The starting design is an antibody Fv set against a helical surface of a DUF2513 domain-containing protein from Vibrio vulnificus. All structures here, and all gains, losses and ties, are computational estimates rather than measurements.

Target sequence: MTRDMALIRKLLIDIEGHPNKISRISYDEHTQEEVNYHISLMINAGLLDGTYRRSENVSSMAPSQIFINSITWSGHEVLDNLRKEDVWNIIKTEFKNDSIDTIVSVAKDLAIGFAKKKLTSLLDENKP

Starting design, numbered sequentially along each chain: VH: EVQLQQSGAELVKPGASVKLSCTASGFTITDFLMHWVKQRPEQGLEWIGRIDLEEGSIKYDPKFQGKATITADTSSNTAYLQLSSLTSEDTAVYYCARGFFILYWGQGTTLTVSS VL: DIVLTQSQKFMSTSVGDRVSVTCKASQNDIPFLAWYQQKPGQSPKALIYSITRRRSGVPDRFTGSGSGTDFTLTISNVQSEDLAEYFCQQYWDDPYTFGGGTKLEIK

This is the structural model for those sequences.
Amino acid sequence: MTRDMALIRKLLIDIEGHPNKISRISYDEHTQEEVNYHISLMINAGLLDGTYRRSENVSSMAPSQIFINSITWSGHEVLDNLRKEDVWNIIKTEFKNDSIDTIVSVAKDLAIGFAKKKLTSLLDENKP
Amino acid sequence: EVQLQQSGAELVKPGASVKLSCTASGFTITDFLMHWVKQRPEQGLEWIGRIDLEEGSIKYDPKFQGKATITADTSSNTAYLQLSSLTSEDTAVYYCARGFFILYWGQGTTLTVSS
Amino acid sequence: DIVLTQSQKFMSTSVGDRVSVTCKASQNDIPFLAWYQQKPGQSPKALIYSITRRRSGVPDRFTGSGSGTDFTLTISNVQSEDLAEYFCQQYWDDPYTFGGGTKLEIK
Repeated sequence: MTRDMALIRKLLIDIEGHPNKISRISYDEHTQEEVNYHISLMINAGLLDGTYRRSENVSSMAPSQIFINSITWSGHEVLDNLRKEDVWNIIKTEFKNDSIDTIVSVAKDLAIGFAKKKLTSLLDENKP
Repeated sequence: EVQLQQSGAELVKPGASVKLSCTASGFTITDFLMHWVKQRPEQGLEWIGRIDLEEGSIKYDPKFQGKATITADTSSNTAYLQLSSLTSEDTAVYYCARGFFILYWGQGTTLTVSS
Repeated sequence: DIVLTQSQKFMSTSVGDRVSVTCKASQNDIPFLAWYQQKPGQSPKALIYSITRRRSGVPDRFTGSGSGTDFTLTISNVQSEDLAEYFCQQYWDDPYTFGGGTKLEIK
């Protein structure tokens, strides 16, 4: 099953907006197997605090059930970086097939660098 | 599989113009910055410029303003570098490269300008 | 323009050694700096981006570090295939610029 970083980003946004613990998320454009698989990847990567149950179908890579308590501190940091349009536009193309660990690290680097460049531009505009 | 396939070596006379090509496979050039880089043994690597096809912008190092023209053809997924009024100083290997992070390079095109 | 200076043009080392290639920038705190390896007759290959990030497939004996104006590519446990020229490059500000290169010779 292929990892979809756009789906991971969408899940982080939607989970942040949800007030309670979550036992199911469904999207019309994705299968439940696909969604559950990505939630398990995010739990294993430490982005979500939660658990999941393996499928009774031993050949399935996707969990049959998921349980999300919260986004972790690391998950919030990743979400904050990935929601930035300039960061996401680079990640979605240049790092589409890279590991979550790589994408997390690069998204942070881009967010810091672009913030520094924006600050430099504001300071130059304010010079006499 | 990401590949940048550059046109073959060129031997040209001073005063002529040349157009070098870089054909992308495994990605669409409208999604990435495309760069051109010049390499000479004694002067090292020099960035010529880039094209951003999504934004529709082109940026050149001022040293190459008037010498180099970067273009692209989205239908053939190909970027081009045109060099005008060739001199011996234009003898070099020319690379195309992709991305904000320049992680993918073409194989290079050798240009020799000789009388 | 940001000038990148690699003060050592040539370095000589032996298999198993640890070697450091240095790059000094004319501007402070550049966050987007890369290192490239170029073997004779080949195109540059990216090793390091964003100062410290190793490209996928690059051996972990290659590490990047630096802050302020001073940046370093360190090669631990040097191998015979590490015979190459090494360039730093900044992609922080236009025009993008490269260091002059350091040729690593292996005895």

Heavy-chain Phe100 and Phe101, in CDR-H3, cover a greasy target patch of Ile90, Phe95, Val106, Leu110 and Phe114, while their backbone hydrogen-bonds to target Glu94. Heavy-chain Phe32 rests on target Thr93 and Glu94. Light-chain Phe32 and Tyr49 share the greasy patch, and light-chain Asp29, Arg53 and Trp92 reach its charged surroundings.

## Variant 1: two positions numbered 31

Heavy-chain Asp31Glu + light-chain Pro31Phe replaces residues that graze target Thr93 and Gly113, respectively. The modelled interface is about as stable as before, so the start remains the working design. Glu31 still grazes Thr93. Phe31 settles against target Asp109, but light-chain Asp29 loses its backbone hydrogen bond to target Lys116, perhaps cancelling any gain.

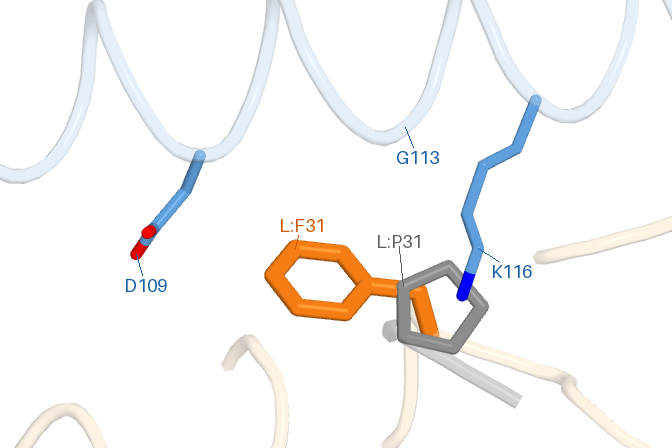
Light-chain Pro31Phe near target Asp109, Gly113 and Lys116, with the old side chain gray, the new one orange and target residues blue. Throughout, dashed lines are the polar contacts of just the one model drawn; some don't hold up in repeat predictions, and the text doesn't count them.

## Variant 2: heavy-chain 33, light-chain 51

Heavy-chain Leu33Tyr + light-chain Ile51Ala changes residues with no steady hold on the target. The pair is predicted to reduce affinity. Tyr33 reaches target Phe114 and Lys117, while Ala51 stays out of contact. Added contact does not explain a loss; trimming Ile51 might weaken its loop's support.

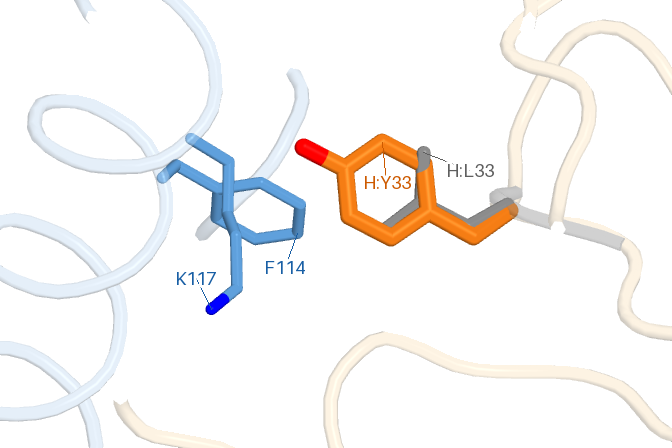
Heavy-chain Leu33Tyr beside target Phe114 and Lys117, with the old binder laid onto the new pose.

## Variant 3: heavy-chain 31 and 101

Heavy-chain Asp31Tyr + Phe101Val alters a glancing contact with target Thr93 and the ring covering target Ile90, Phe95, Val106 and Leu110. The predicted grip loosens sharply, and the binder cannot be placed reliably. Valine may be too short to fill the ring's space, though Tyr31 could contribute.

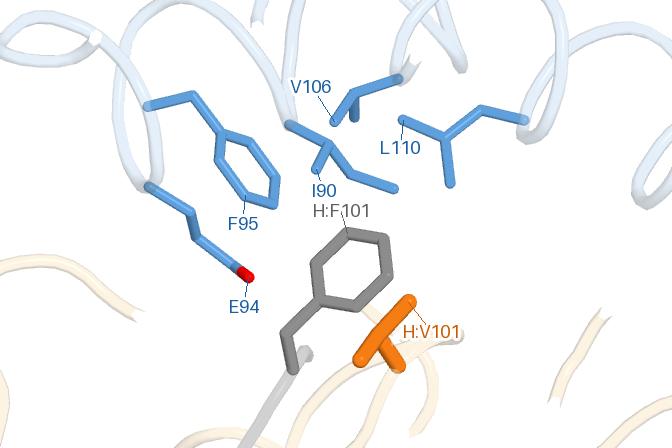
Heavy-chain Phe101Val with target Ile90, Glu94, Phe95, Val106 and Leu110.

## Variant 4: heavy-chain 99, light-chain 93

In heavy-chain Gly99Lys + light-chain Asp93Met, the old residues only brush target Glu94 and Lys117, respectively. The computed verdict is far worse, with no dependable binding position. Lysine might seem suited to a nearby glutamate, but glycine may provide room or a backbone shape that the neighboring phenylalanines need.

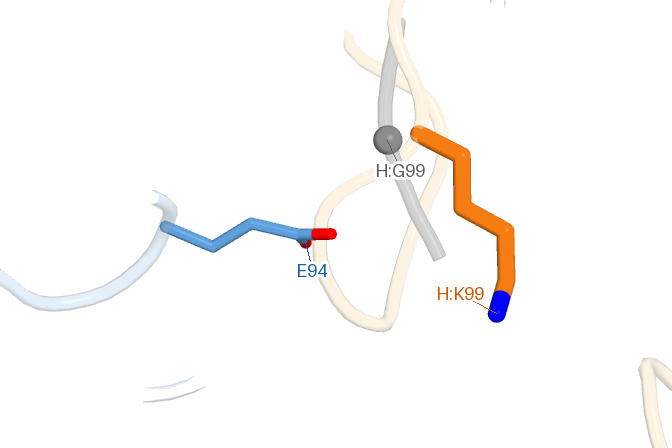
Heavy-chain Gly99Lys near target Glu94, with the variant laid onto the earlier design's pose.

## Variant 5: light-chain 32 and 92

Light-chain Phe32Leu + Trp92Glu replaces the ring on target Leu110, Gly113 and Phe114 and the ring on target Gly113, Lys116 and Lys117. This is a major setback for predicted binding, leaving the placement uncertain. Glycine exposes a flat stretch of helix, which broad rings probably cover better than these replacements.

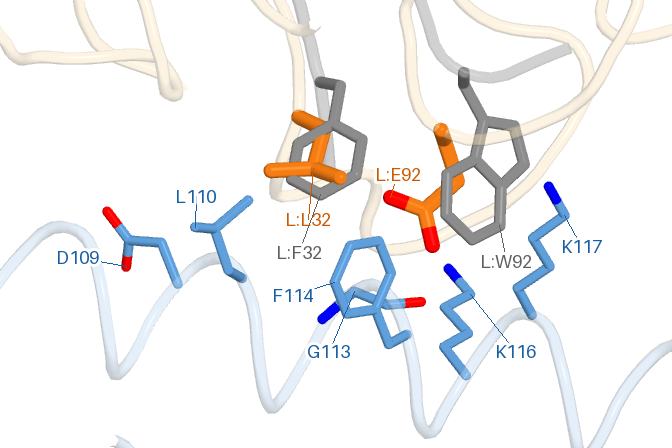
Light-chain Phe32Leu + Trp92Glu with target Asp109, Leu110, Gly113, Phe114, Lys116 and Lys117.

## Variant 6: heavy-chain 101, light-chain 53

Heavy-chain Phe101Tyr + light-chain Arg53Thr changes a ring in the greasy patch and an arginine that leans on target Ser105 and salt-bridges to Asp109. The binder is expected to bind far less readily, and no convincing arrangement emerges. Burying a hydroxyl could be costly, as could losing the salt bridge.

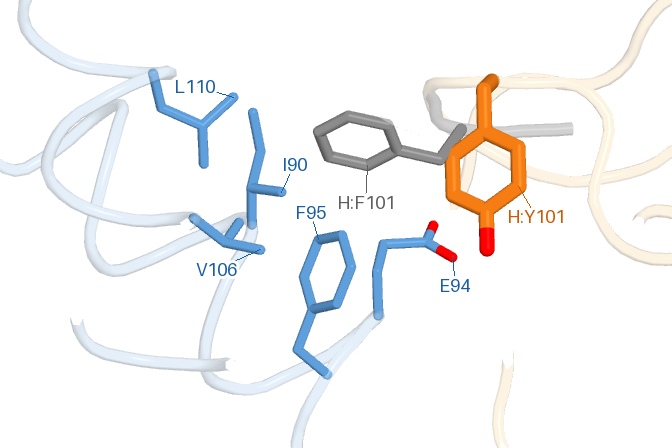
Heavy-chain Phe101Tyr with target Ile90, Glu94, Phe95, Val106 and Leu110.

## Variant 7: heavy-chain 98 and 101

Heavy-chain Arg98Leu + Phe101Leu pairs a residue lacking steady target contact with that same central ring. The predicted interface is much less stable, and its geometry unresolved. Valine, tyrosine and leucine at 101 have all accompanied large losses, suggesting a close fit for phenylalanine, although none was tried alone.

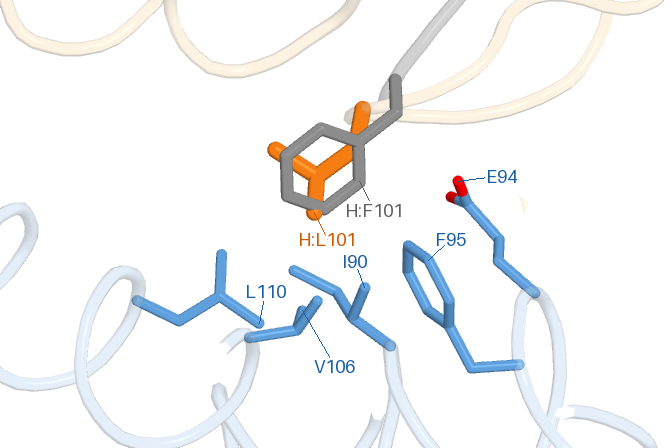
Heavy-chain Phe101Leu with target Ile90, Glu94, Phe95, Val106 and Leu110.

## Variant 8: light-chain 32 and 49

Light-chain Phe32Lys + Tyr49Met replaces the ring over target Leu110, Gly113 and Phe114 and a framework ring on target Phe95 and Val106. The prediction classes it as strongly affinity-reducing, with no trustworthy pose. Lysine likely suits the nonpolar surface poorly, and flexible methionine lacks tyrosine's flat face.

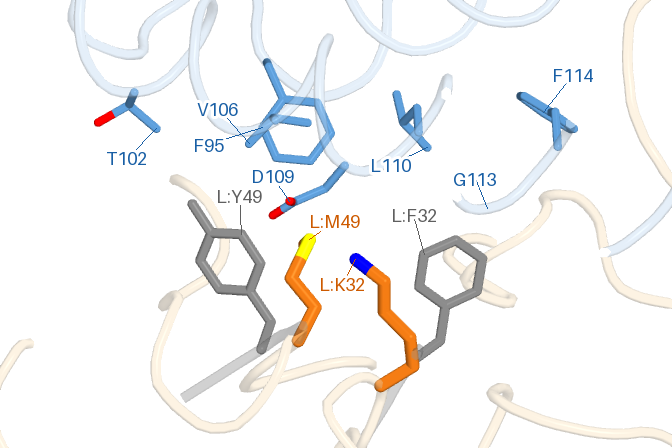
Light-chain Phe32Lys + Tyr49Met with target Phe95, Val106, Leu110, Gly113 and Phe114.

## Variant 9: light-chain 28 and 49

Light-chain Asn28Ser + Tyr49Trp alters a faint contact with target Lys116 and the packing on target Phe95 and Val106. The modelled grip is greatly weakened, and the binder finds no clear seat. Tryptophan keeps an aromatic face but may be too bulky, hinting that shape matters at 49.

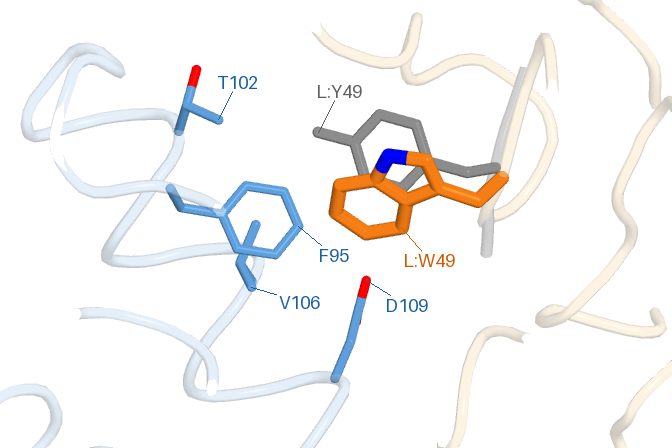
Light-chain Tyr49Trp with target Phe95, Thr102, Val106 and Asp109.

## Variant 10: light-chain 28 and 29

Light-chain Asn28Gln + Asp29Tyr changes neighbors at target Lys116, which Asn28 skims and Asp29 holds through a backbone hydrogen bond. The computed call is worse. Neither new residue keeps steady contact, and losing that bond and a negative charge near lysine may be the cost.

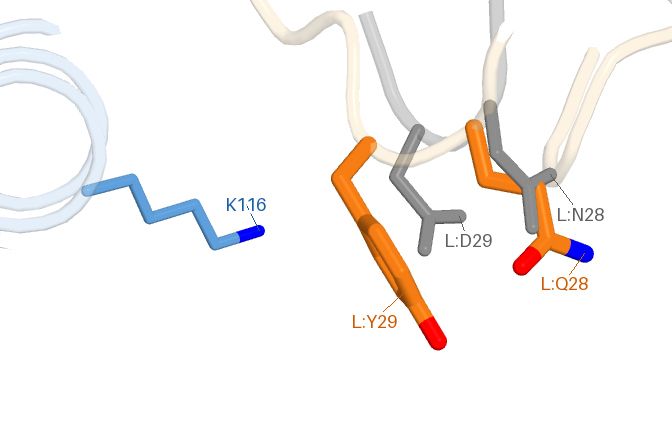
Light-chain Asn28Gln + Asp29Tyr near target Lys116.

## Variant 11: heavy-chain 100, light-chain 50

Heavy-chain Phe100Val + light-chain Ser50Thr replaces the ring on target Ile90, Leu110 and Phe114 and a serine just touching target Asp109. Predicted binding suffers a severe setback, with no reliable placement. Valine probably leaves the patch underfilled, though threonine's added methyl could also crowd the interface.

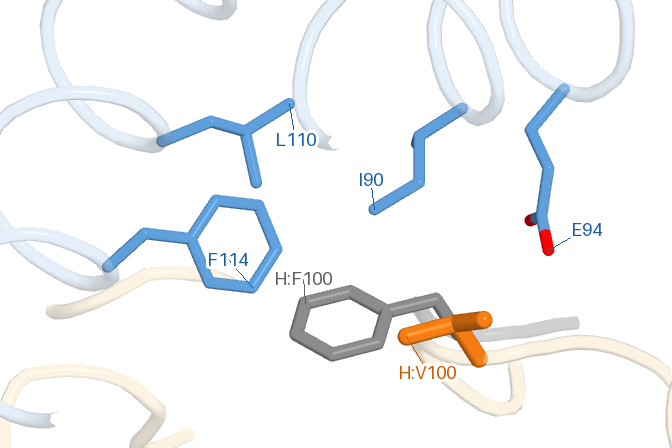
Heavy-chain Phe100Val with target Ile90, Glu94, Leu110 and Phe114.

## Variant 12: light-chain 53 and 92

Light-chain Arg53Lys + Trp92Glu changes the partner of target Ser105 and Asp109 and the ring along target Gly113, Lys116 and Lys117. The variant is expected to bind less readily. Lys53 preserves the packing and salt bridge and hydrogen-bonds to Ser105. Glu92 keeps only the backbone bond to Lys117, so lost packing is the likelier cause.

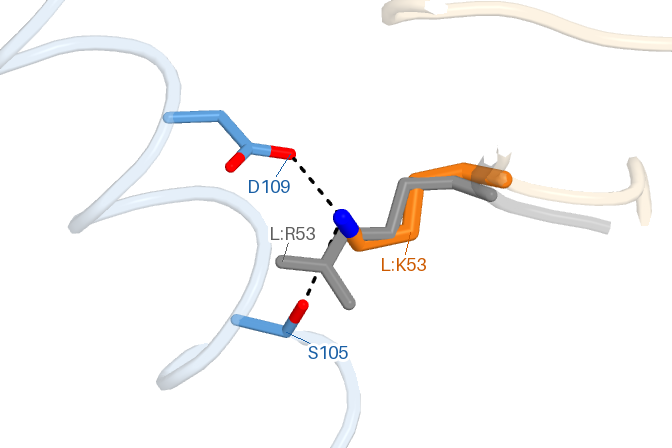
Light-chain Arg53Lys with target Ser105 and Asp109.

## Variant 13: heavy-chain 98, light-chain 92

Heavy-chain Arg98Asn + light-chain Trp92Leu replaces an arginine without steady target contact and the ring beside target Lys116 and Lys117. The modelled interface is less stable. Leu92 retains Gly113, Lys117 and the backbone bond but loses Lys116, while light-chain Arg53 gains a hydrogen bond to target Ser105. Leucine's smaller surface may be responsible, or Arg98 may help shape CDR-H3.

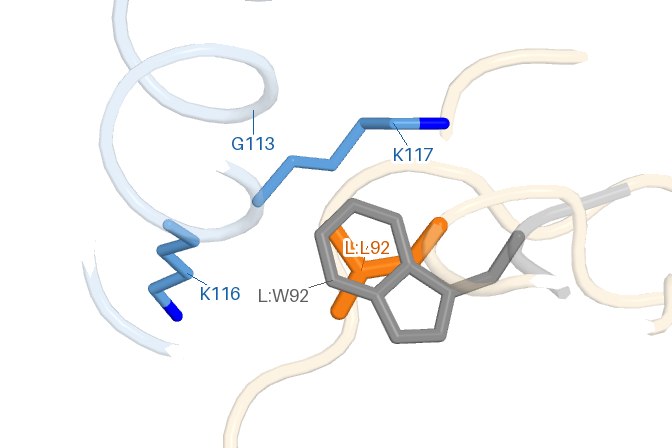
Light-chain Trp92Leu with target Gly113, Lys116 and Lys117.

## Variant 14: heavy-chain 31, light-chain 33

Heavy-chain Asp31Glu + light-chain Leu33Phe changes a residue grazing target Thr93 and one with no steady target contact. The pair is predicted to enhance affinity and enters the working design. The contacts at both positions are unchanged and offer no explanation. Asp31Glu also appeared in the neutral variant 1, so Phe33 may be helping, perhaps by bracing neighboring Phe32.

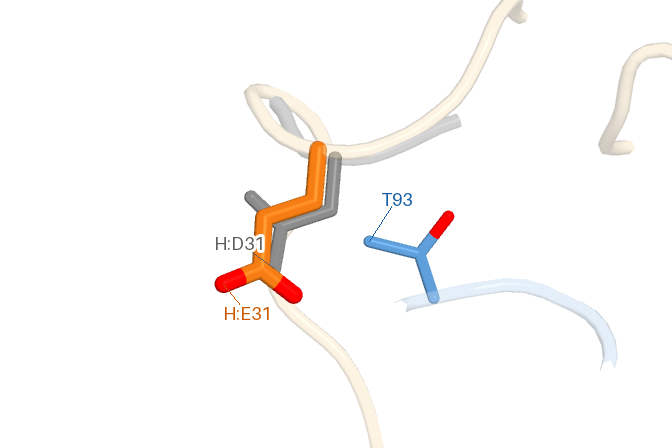
Heavy-chain Asp31Glu near target Thr93.

## Variant 15: light-chain 92 and 95

Light-chain Trp92Tyr + Pro95Ile replaces the ring on target Gly113, Lys116 and Lys117 and a proline that stays clear of the target. The predicted grip tightens, and both replacements are kept.

Tyr92 packs on target Thr120 instead, without the backbone bond to Lys117, and Ile95 makes no steady contact. Light-chain Pro31 now rests on target Gly113 and light-chain Ser50 hydrogen-bonds to target Asp109, while heavy-chain Phe101 leaves target Ile90 and Val106. The binder seems to reseat, possibly because removing proline reshapes CDR-L3, but neither replacement can take sole credit.

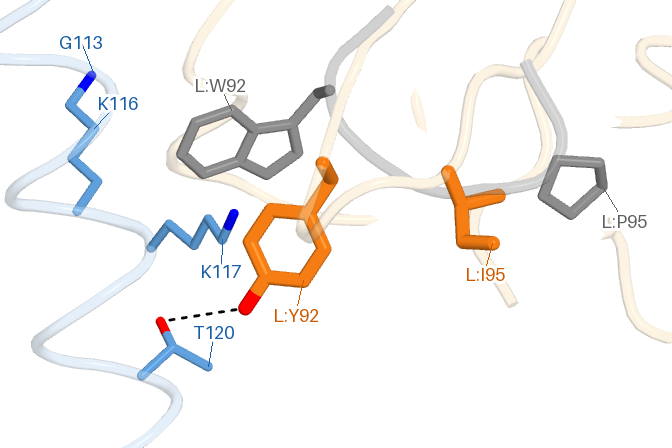
Light-chain Trp92Tyr + Pro95Ile with target Gly113, Lys116, Lys117 and Thr120.

## Variant 16: heavy-chain 103, light-chain 53

Heavy-chain Leu103Arg + light-chain Arg53His changes a leucine without steady target contact and an arginine that salt-bridges to target Asp109, packs on Ser105 and now hydrogen-bonds to its backbone. The computed call is better, and both join the working design. His53 hydrogen-bonds to Ser105 and Asp109, suggesting that a compact polar ring can stand in for the salt bridge. Arg103 makes no steady contact but could contribute indirectly.

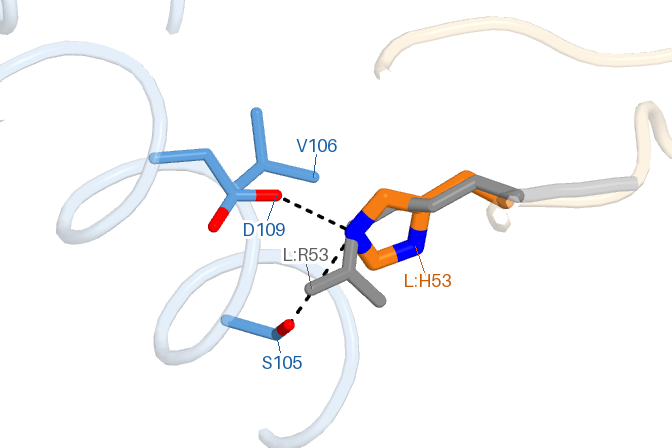
Light-chain Arg53His with target Ser105, Val106 and Asp109.

## Variant 17: heavy-chain 99 and 100

Heavy-chain Gly99Asn + Phe100Leu replaces the glycine brushing target Glu94 and the ring on target Ile90, Leu110 and Phe114. It is a large setback for predicted binding, with no credible pose. As in variants 4 and 11, crowding position 99 or shrinking 100 may disturb the loop's fit.

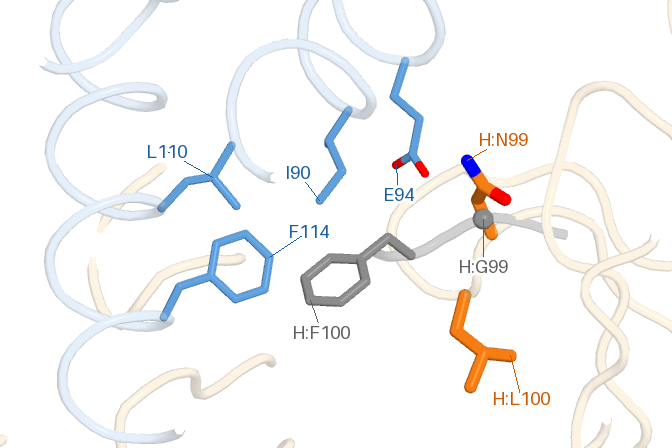
Heavy-chain Gly99Asn + Phe100Leu with target Ile90, Glu94, Leu110 and Phe114, the variant laid onto the earlier design's pose.

## What this target wants

The best design is variant 16, carrying heavy-chain Asp31Glu + Leu103Arg and light-chain Leu33Phe + Arg53His + Trp92Tyr + Pro95Ile. It is predicted to be far better than the start, with a confidently modelled interface.

Final design: VH: EVQLQQSGAELVKPGASVKLSCTASGFTITEFLMHWVKQRPEQGLEWIGRIDLEEGSIKYDPKFQGKATITADTSSNTAYLQLSSLTSEDTAVYYCARGFFIRYWGQGTTLTVSS VL: DIVLTQSQKFMSTSVGDRVSVTCKASQNDIPFFAWYQQKPGQSPKALIYSITHRRSGVPDRFTGSGSGTDFTLTISNVQSEDLAEYFCQQYYDDIYTFGGGTKLEIK

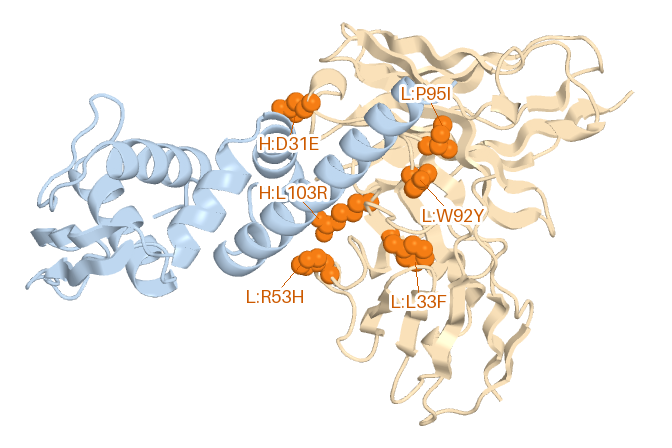
The whole final complex, with the target pale blue, the binder pale orange and side chains that differ from the start as orange spheres.

The predictions favor aromatic cover for the target's greasy patch: phenylalanine at heavy-chain 100 and 101 and light-chain 32, and tyrosine at light-chain 49. Heavy-chain Gly99 stays beside the backbone bonds to target Glu94, and heavy-chain Phe32 covers target Thr93 and Glu94.

Around the patch, they favor polar partners. Light-chain Ser50 and His53 hydrogen-bond to target Asp109, with His53 also reaching Ser105. Target Lys117 takes a hydrogen bond from light-chain Tyr91 and a salt bridge from light-chain Asp94. Light-chain Asp93 sits near the like-charged target Asp124, a possible remaining liability.

With every replacement tested in a pair, individual effects remain inferences. Still, the predictions argue against resizing the central rings, making them more polar or adding a side chain at heavy-chain 99. At light-chain 92, glutamate and leucine accompany losses, while tyrosine accompanies a gain. The favored designs keep the aromatic core and vary its rim and supporting residues.